Substitutions in a minibinder for a PX domain protein

The target, a PX domain-containing protein from Rhabditida: MALLKMDDMMPHLERNSIISIPSYRTNEAANYACYKIQINLDSYTWTVERRYSEFVAFDVKRFPDRKKSFLPPKKYVRNMDPEFLTERRLELEKYIRTVMELELWLQKKNLNSQLPKLLARFLDFHQYVSSFTLTLSIHLFMEYEMLIKELKLIE

The starting binder, 79 residues long: SKKERKEELVEQYKEIFALIMFLIQLFPDMIVELLEKDDDDEEDNKMIKIGFELIKLAAQIAQLVFAQMRKDIEDLRNQ

Co-folded model of the target and the binder:
Amino acid sequence: MALLKMDDMMPHLERNSIISIPSYRTNEAANYACYKIQINLDSYTWTVERRYSEFVAFDVKRFPDRKKSFLPPKKYVRNMDPEFLTERRLELEKYIRTVMELELWLQKKNLNSQLPKLLARFLDFHQYVSSFTLTLSIHLFMEYEMLIKELKLIE
Amino acid sequence: SKKERKEELVEQYKEIFALIMFLIQLFPDMIVELLEKDDDDEEDNKMIKIGFELIKLAAQIAQLVFAQMRKDIEDLRNQ
């Protein structure tokens, strides 16, 4: 029944190893970088690519009181230098890990009662939902087939 | 008769399991649809949580059904 312990989903998000940004790629045609966010939850790993402007869009919605935002500021000059992009990747990794810790802390204190849909959308959480559902479906179907076959064979 | 009881159970469990699997498909689809909406409706967050709770419940019901299937199998074998 390990695959049916859905209540453990949020406690597994407490560590910095759950979310990382291991790399980036550049889009030469549009002159921007995409950061590859990797999420590890309940044996499932998925990735989502987000550019800096998408972090900003998330940040503005998450922290409407802008004084509370800790998103690394936009850089207008030399923002495609590899040295900058590497540093930015690390800064964004710290940012998203800190956001996750804050949301888990708020959930634990019951101060903000749920994982915000906003964060789940930013991380493409539908990929986790699909993988979990498929795995659950396969396990239930296999046990059912074994039992129904056994029942049918009784003489 | 034992054969009639067996056939009756097979059909009943088939219908029950089909419903369970329909729910296991339905609730995740609901969750994904809610996640893809571009708004911050507080009700959507509650509905997403309810969706996960319903998947858990459907899985728990499946386990209870499997337990009853095992009991019925044992009962028929001892007849």

The binder's two helices lie along a largely hydrophobic helical stretch of the target, roughly Phe125 to Leu151, while its acidic connecting loop faces target Lys61, Lys117 and Arg121. All structures and binding effects here are computed, not measured. Each variant is built on the working design, initially the starting binder, and its substitutions carry forward only if predicted binding improves.

1. Q: What does Q63D, in helix 2, do? A: Predicted binding is essentially unchanged. Binder Gln63 only grazes target Leu4, Leu140 and Glu143, and the shorter aspartate makes no lasting contact, so there is probably little to lose.

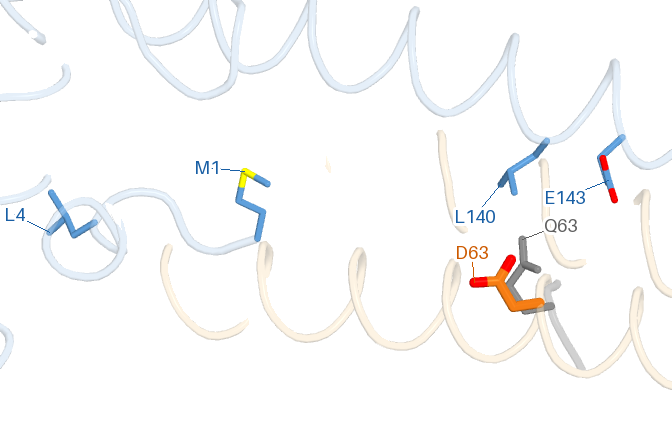
Q63D, with the old side chain gray, the new one orange, and target residues including Leu4, Leu140 and Glu143 blue. Only one of the repeated predictions is pictured each time, with dashes for its possible hydrogen bonds; only those that persist from model to model count as bonds in the text.

2. Q: How does K2R+I31R+R77T fare? A: Predicted binding is reduced. Binder Arg2 keeps a hydrogen bond to target Glu155 but loses the packing, and Thr77 gives up the salt bridge to target Glu150. Binder Arg31 still meets target Val129, while nearby Val32 and Leu35 lose hydrophobic contacts. Charge may suit this greasy patch poorly, though no substitution is isolated.

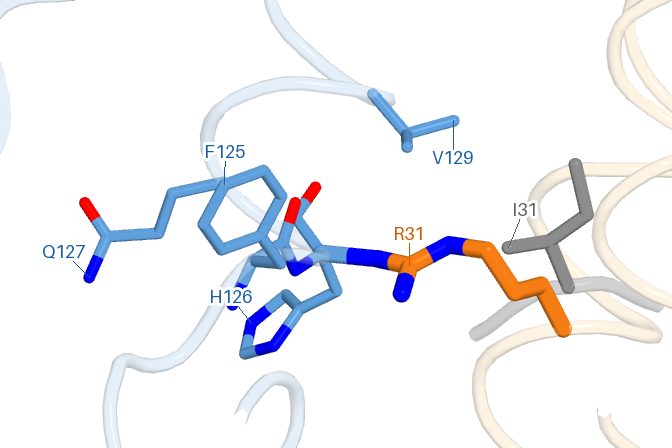
I31R beside target Phe125, His126 and Val129.

3. Q: What follows from D40N+K56Q+I73S? A: The modelled interaction stays about the same. Binder positions 40 and 56 hardly engage the target before or after. Small, polar Ser73 loses isoleucine's packing on target Leu147, Glu150, Leu151 and Ile154; new packing of binder Tyr13 on Leu151 may compensate.

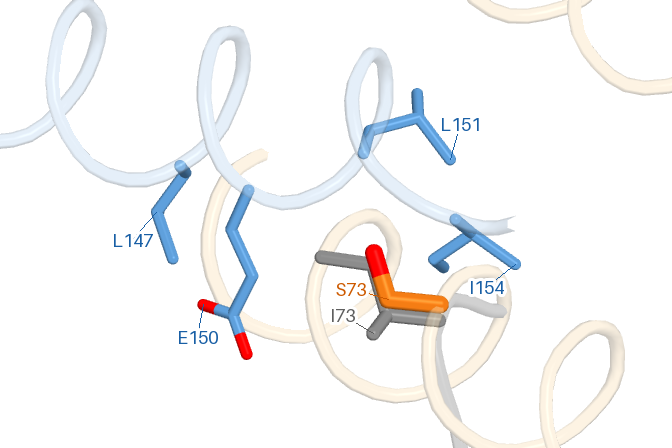
I73S with target Leu147, Glu150, Leu151 and Ile154.

4. Q: Does I24L, in helix 1, matter? A: Predicted binding holds level. Binder Ile24 rests on target Leu136 and Leu140, whereas leucine only brushes them, and binder Met21 also loses Leu140. A close fit here appears dispensable.

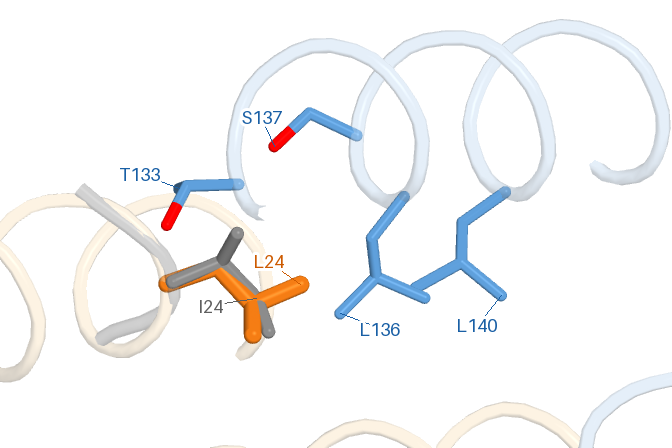
I24L facing target Thr133, Leu136, Ser137 and Leu140.

5. Q: What about E42M, early in helix 2? A: Predicted binding is about unchanged. Glutamate skims target Ser113 and Gln114, and methionine skims Asn112 and Gln114. This polar loop seems to offer a hydrophobic side chain little to grip.

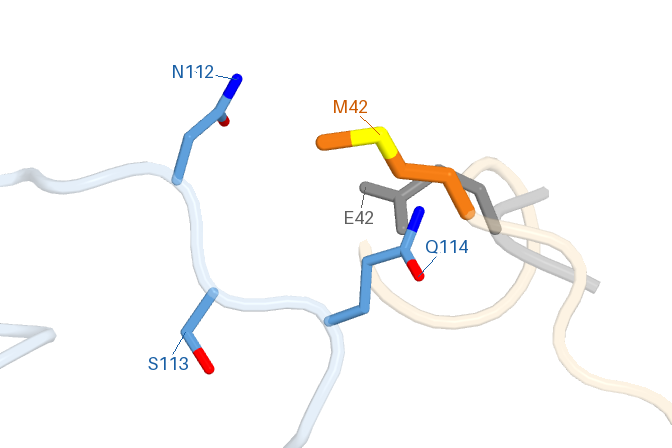
E42M near target Asn112, Ser113 and Gln114.

6. Q: What is the effect of K14E+M21Q+Q63E? A: The modelled interaction is much as before. Binder Glu14 gains a salt bridge to target Lys152, but Gln21 loses methionine's packing on target Ser137 and Leu140, and Glu63 sits near the like charge of target Glu143. Gain and losses may cancel.

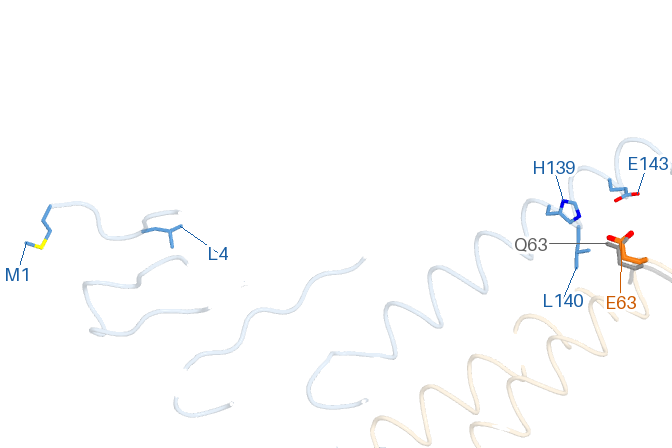
Q63E with target Leu4, His139, Leu140 and Glu143.

7. Q: How does D44S, in helix 2, compare? A: Predicted binding stays level. Serine replaces aspartate's salt bridge to target Lys117 with a hydrogen bond, and binder Lys37 loses its backbone hydrogen bond to target Arg121. A neutral polar partner seems sufficient at position 44.

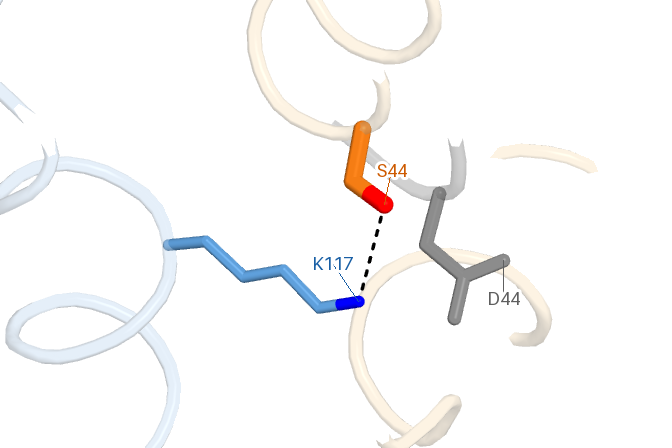
D44S beside target Lys117.

8. Q: What happens with V10M+E42Y+I55Y? A: The modelled interaction gets weaker. Binder Met10 keeps target Leu151 and Lys152 but loses Ile148, and Tyr42 settles on target Gln114. Binder Tyr55 extends beyond target Phe132 to Thr133 and Leu136, while binder Ala59 loses Leu136. Larger side chains may disturb the fit, but the blame cannot be divided.

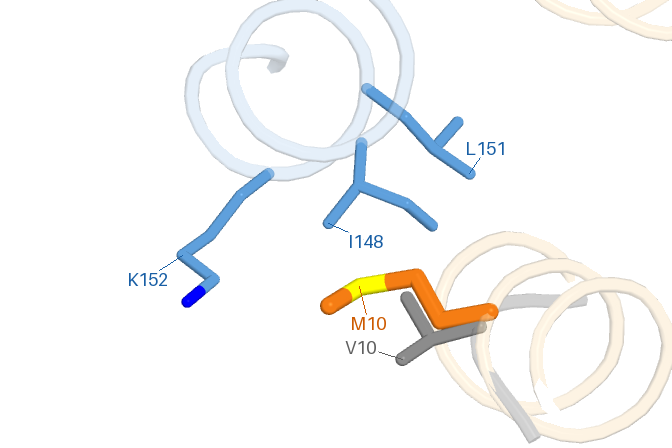
V10M against target Ile148, Leu151 and Lys152.

9. Q: What does K37W+K56H+Q63T do? A: Predicted binding is roughly unchanged. Binder Trp37 keeps the backbone hydrogen bond to target Lys117 but not to Arg121, and Thr63 stays marginal. Binder His56 packs on target Met6 and Met9 and hydrogen-bonds to the Met6 backbone, a gain perhaps offset by lost packing at binder Ile24 and Val32.

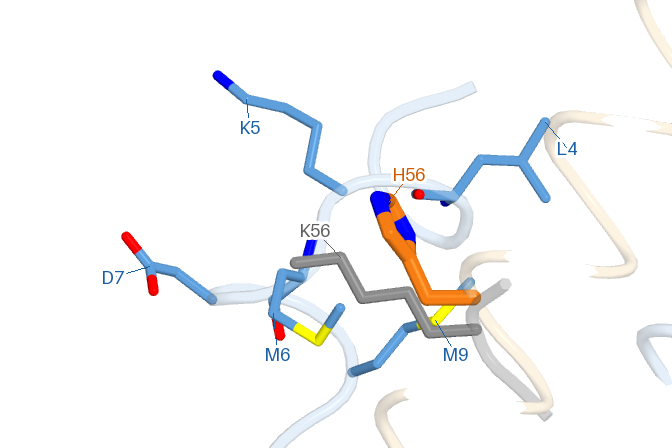
K56H near target Met6, Asp7 and Met9.

10. Q: And Q63E alone? A: Predicted binding again holds steady. Glutamate makes only glancing contact with target Leu140. Together with the aspartate and threonine variants, this suggests position 63 contributes little in this design.

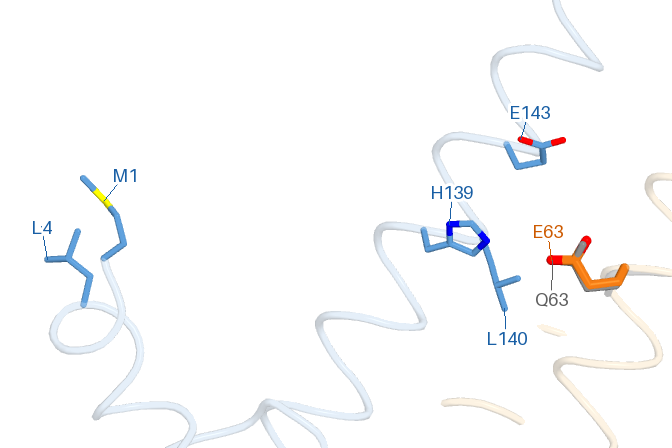
Q63E alone, with target Leu4, Leu140 and Glu143.

11. Q: Does E42Q make a difference? A: The modelled interaction is about equal. Glutamine packs on target Gln114, which glutamate only skims, and binder Asn45 gains a hydrogen bond to the target Ser113 backbone. Such peripheral contacts may be too exposed to count.

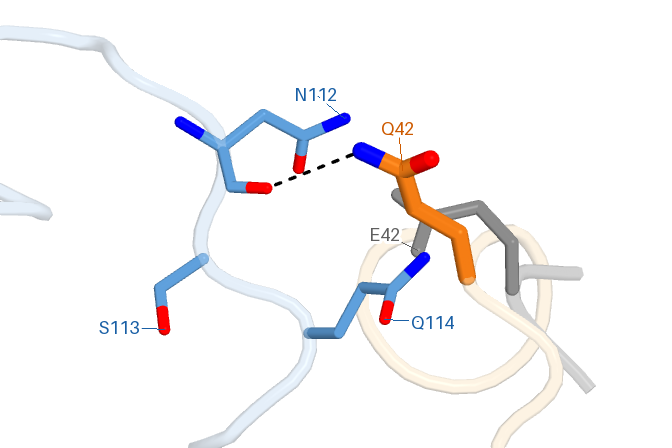
E42Q beside target Asn112, Ser113 and Gln114.

12. Q: How does P28K, in helix 1, fare? A: Predicted binding is improved, and this becomes the working design. Lysine packs on target Thr133 as proline does, and binder Ile24 actually loses target Leu136 and Leu140, so the contacts do not explain the gain. Proline cannot donate a backbone hydrogen bond, and replacing it may relax the helix.

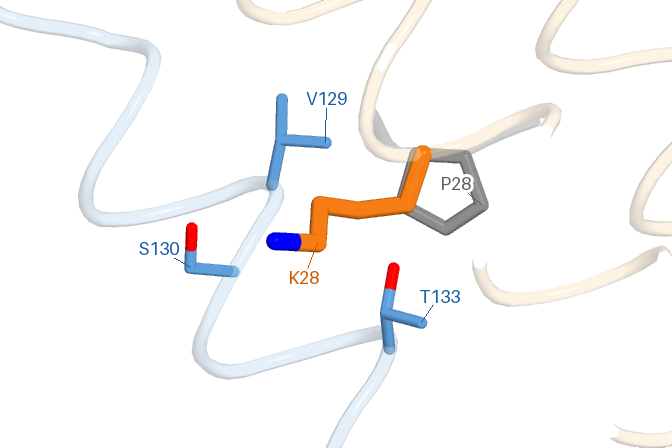
P28K with target Val129, Ser130 and Thr133.

13. Q: What does K56V, in helix 2, do? A: Predicted binding is about unchanged. In the working design, binder Lys56 packs on target Met6 and forms a salt bridge with Asp7. Valine drops that bridge but packs on both Met6 and Met9, apparently an even trade.

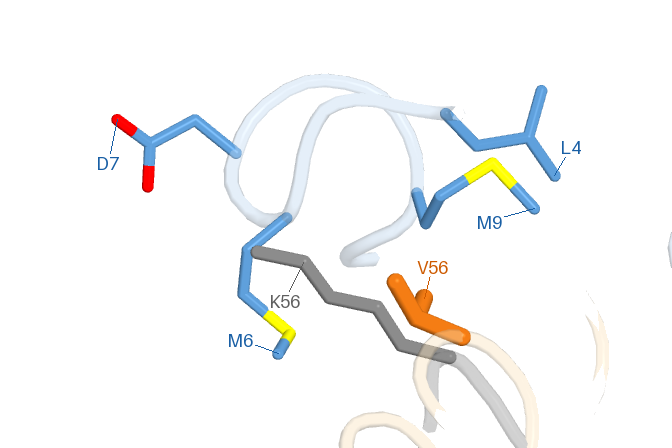
K56V facing target Met6, Asp7 and Met9.

14. Q: What about N45S+K56V+R77H? A: The modelled interaction gets stronger, and all three substitutions join the working design. Binder Ser45 preserves the hydrogen bond to the target Lys117 backbone, Val56 again meets target Met6 and Met9, and His77 keeps target Ile154 while giving up Glu150. Elsewhere, binder Leu35, Asp40 and Glu42 gain contacts with target Arg121, Lys61 and Pro116, respectively. A better-seated loop region may be responsible, but no single substitution earns the credit, and K56V alone is neutral.

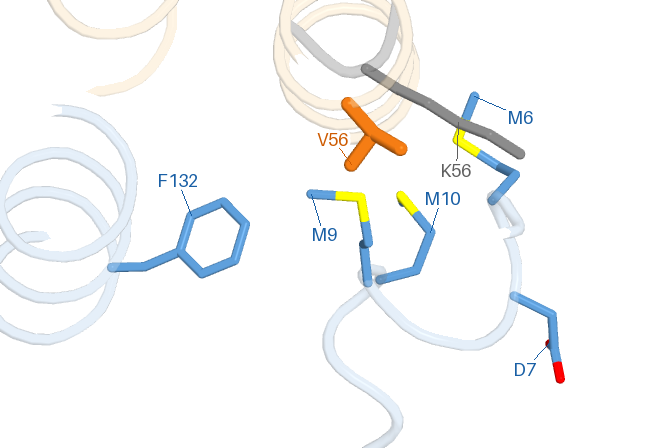
K56V with target Met6, Asp7, Met9 and Met10.

15. Q: What follows from D40P, in the loop? A: Predicted binding is reduced. Binder Asp40 now forms salt bridges with target Lys61 and Arg121, whereas proline merely packs on target Lys117, and binder Asp39 loses its bridge to that lysine. Lost charge and a stiffened backbone probably both contribute. Asparagine is tolerated in variant 3, but there Asp40 has no lasting contact to lose.

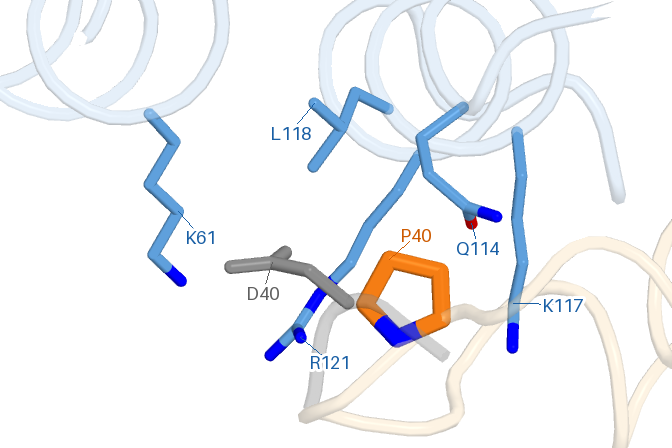
D40P among target Lys61, Lys117 and Arg121.

16. Q: How does E36S+K37R+Q60E compare? A: The modelled interaction is much the same. Binder position 36 stays marginal, and Arg37 retains the backbone hydrogen bond to target Arg121. Binder Glu60 loses glutamine's packing and hydrogen bond with target Leu4, and Asp40 loses its bridge to target Arg121, so these contacts seem expendable.

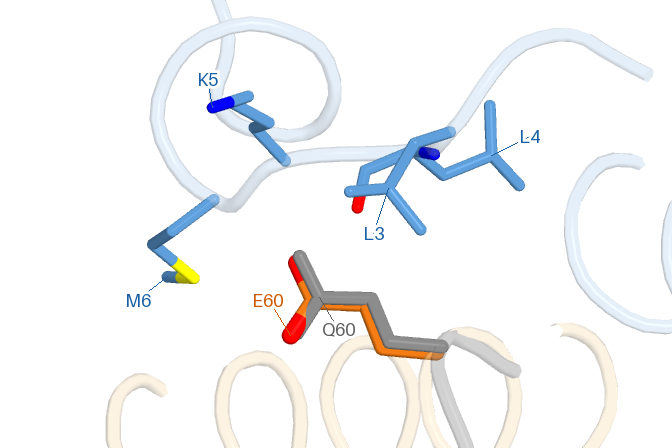
Q60E near target Leu3, Leu4 and Lys5.

17. Q: What is the effect of V10W+F17D+L35T? A: The modelled interaction gets weaker. Binder Trp10 keeps valine's partners, but Asp17 retains only target Tyr144, losing Leu140 and Phe141. Binder Thr35 trades target Arg121, Phe125 and His126 for Ala120. Placing small polar groups against hydrophobic surface is a plausible cause, though the substitutions are not separated.

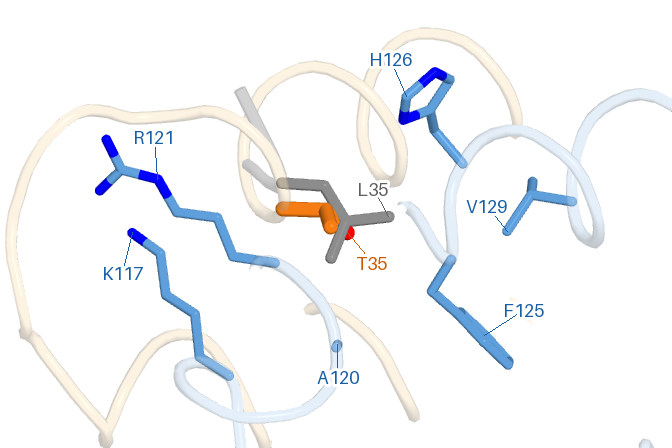
L35T with target Ala120, Arg121, Phe125 and His126.

The best design overall is variant 14, carrying P28K+N45S+K56V+R77H, with a confidently modelled interface and better predicted binding than the start: SKKERKEELVEQYKEIFALIMFLIQLFKDMIVELLEKDDDDEEDSKMIKIGFELIVLAAQIAQLVFAQMRKDIEDLHNQ

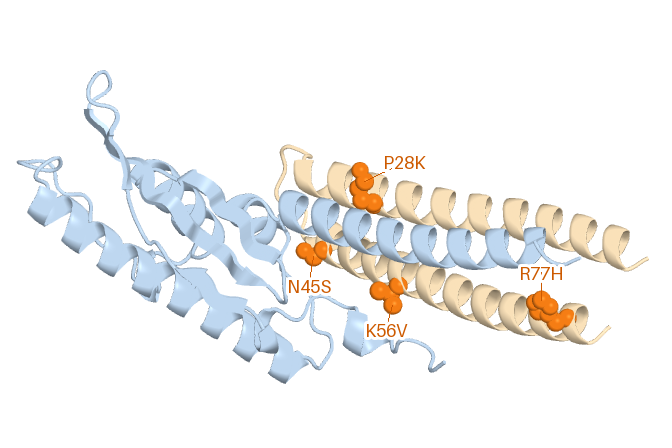
The final complex, with the target pale blue, the binder pale orange and side chains that differ from the start as orange spheres.

What does this target want from a binder? The predictions favor hydrophobic side chains along its helical face. Binder Val10, Phe17, Phe66 and Met69 cover the stretch from target Leu140 to Leu151, while Ile31, Leu35 and Phe52 cover Phe125 to Phe132. Phe52, Phe66 and Met69 are never substituted, so their role rests on contacts alone.

The predictions also favor an acidic loop, with binder Asp38, Asp39 and Asp40 facing target Lys61, Lys117 and Arg121, and lysine over proline at binder position 28. Ser45, Val56 and His77 are favored as a set. Binder positions 24, 42, 44 and 63 tolerate the single substitutions tried, without benefit.

The clearest thing to avoid is proline at binder position 28 or 40. Extra bulk at 10 and 55, and charged or polar groups at 17, 31 and 35, are also suspect, though that evidence comes only from combined substitutions.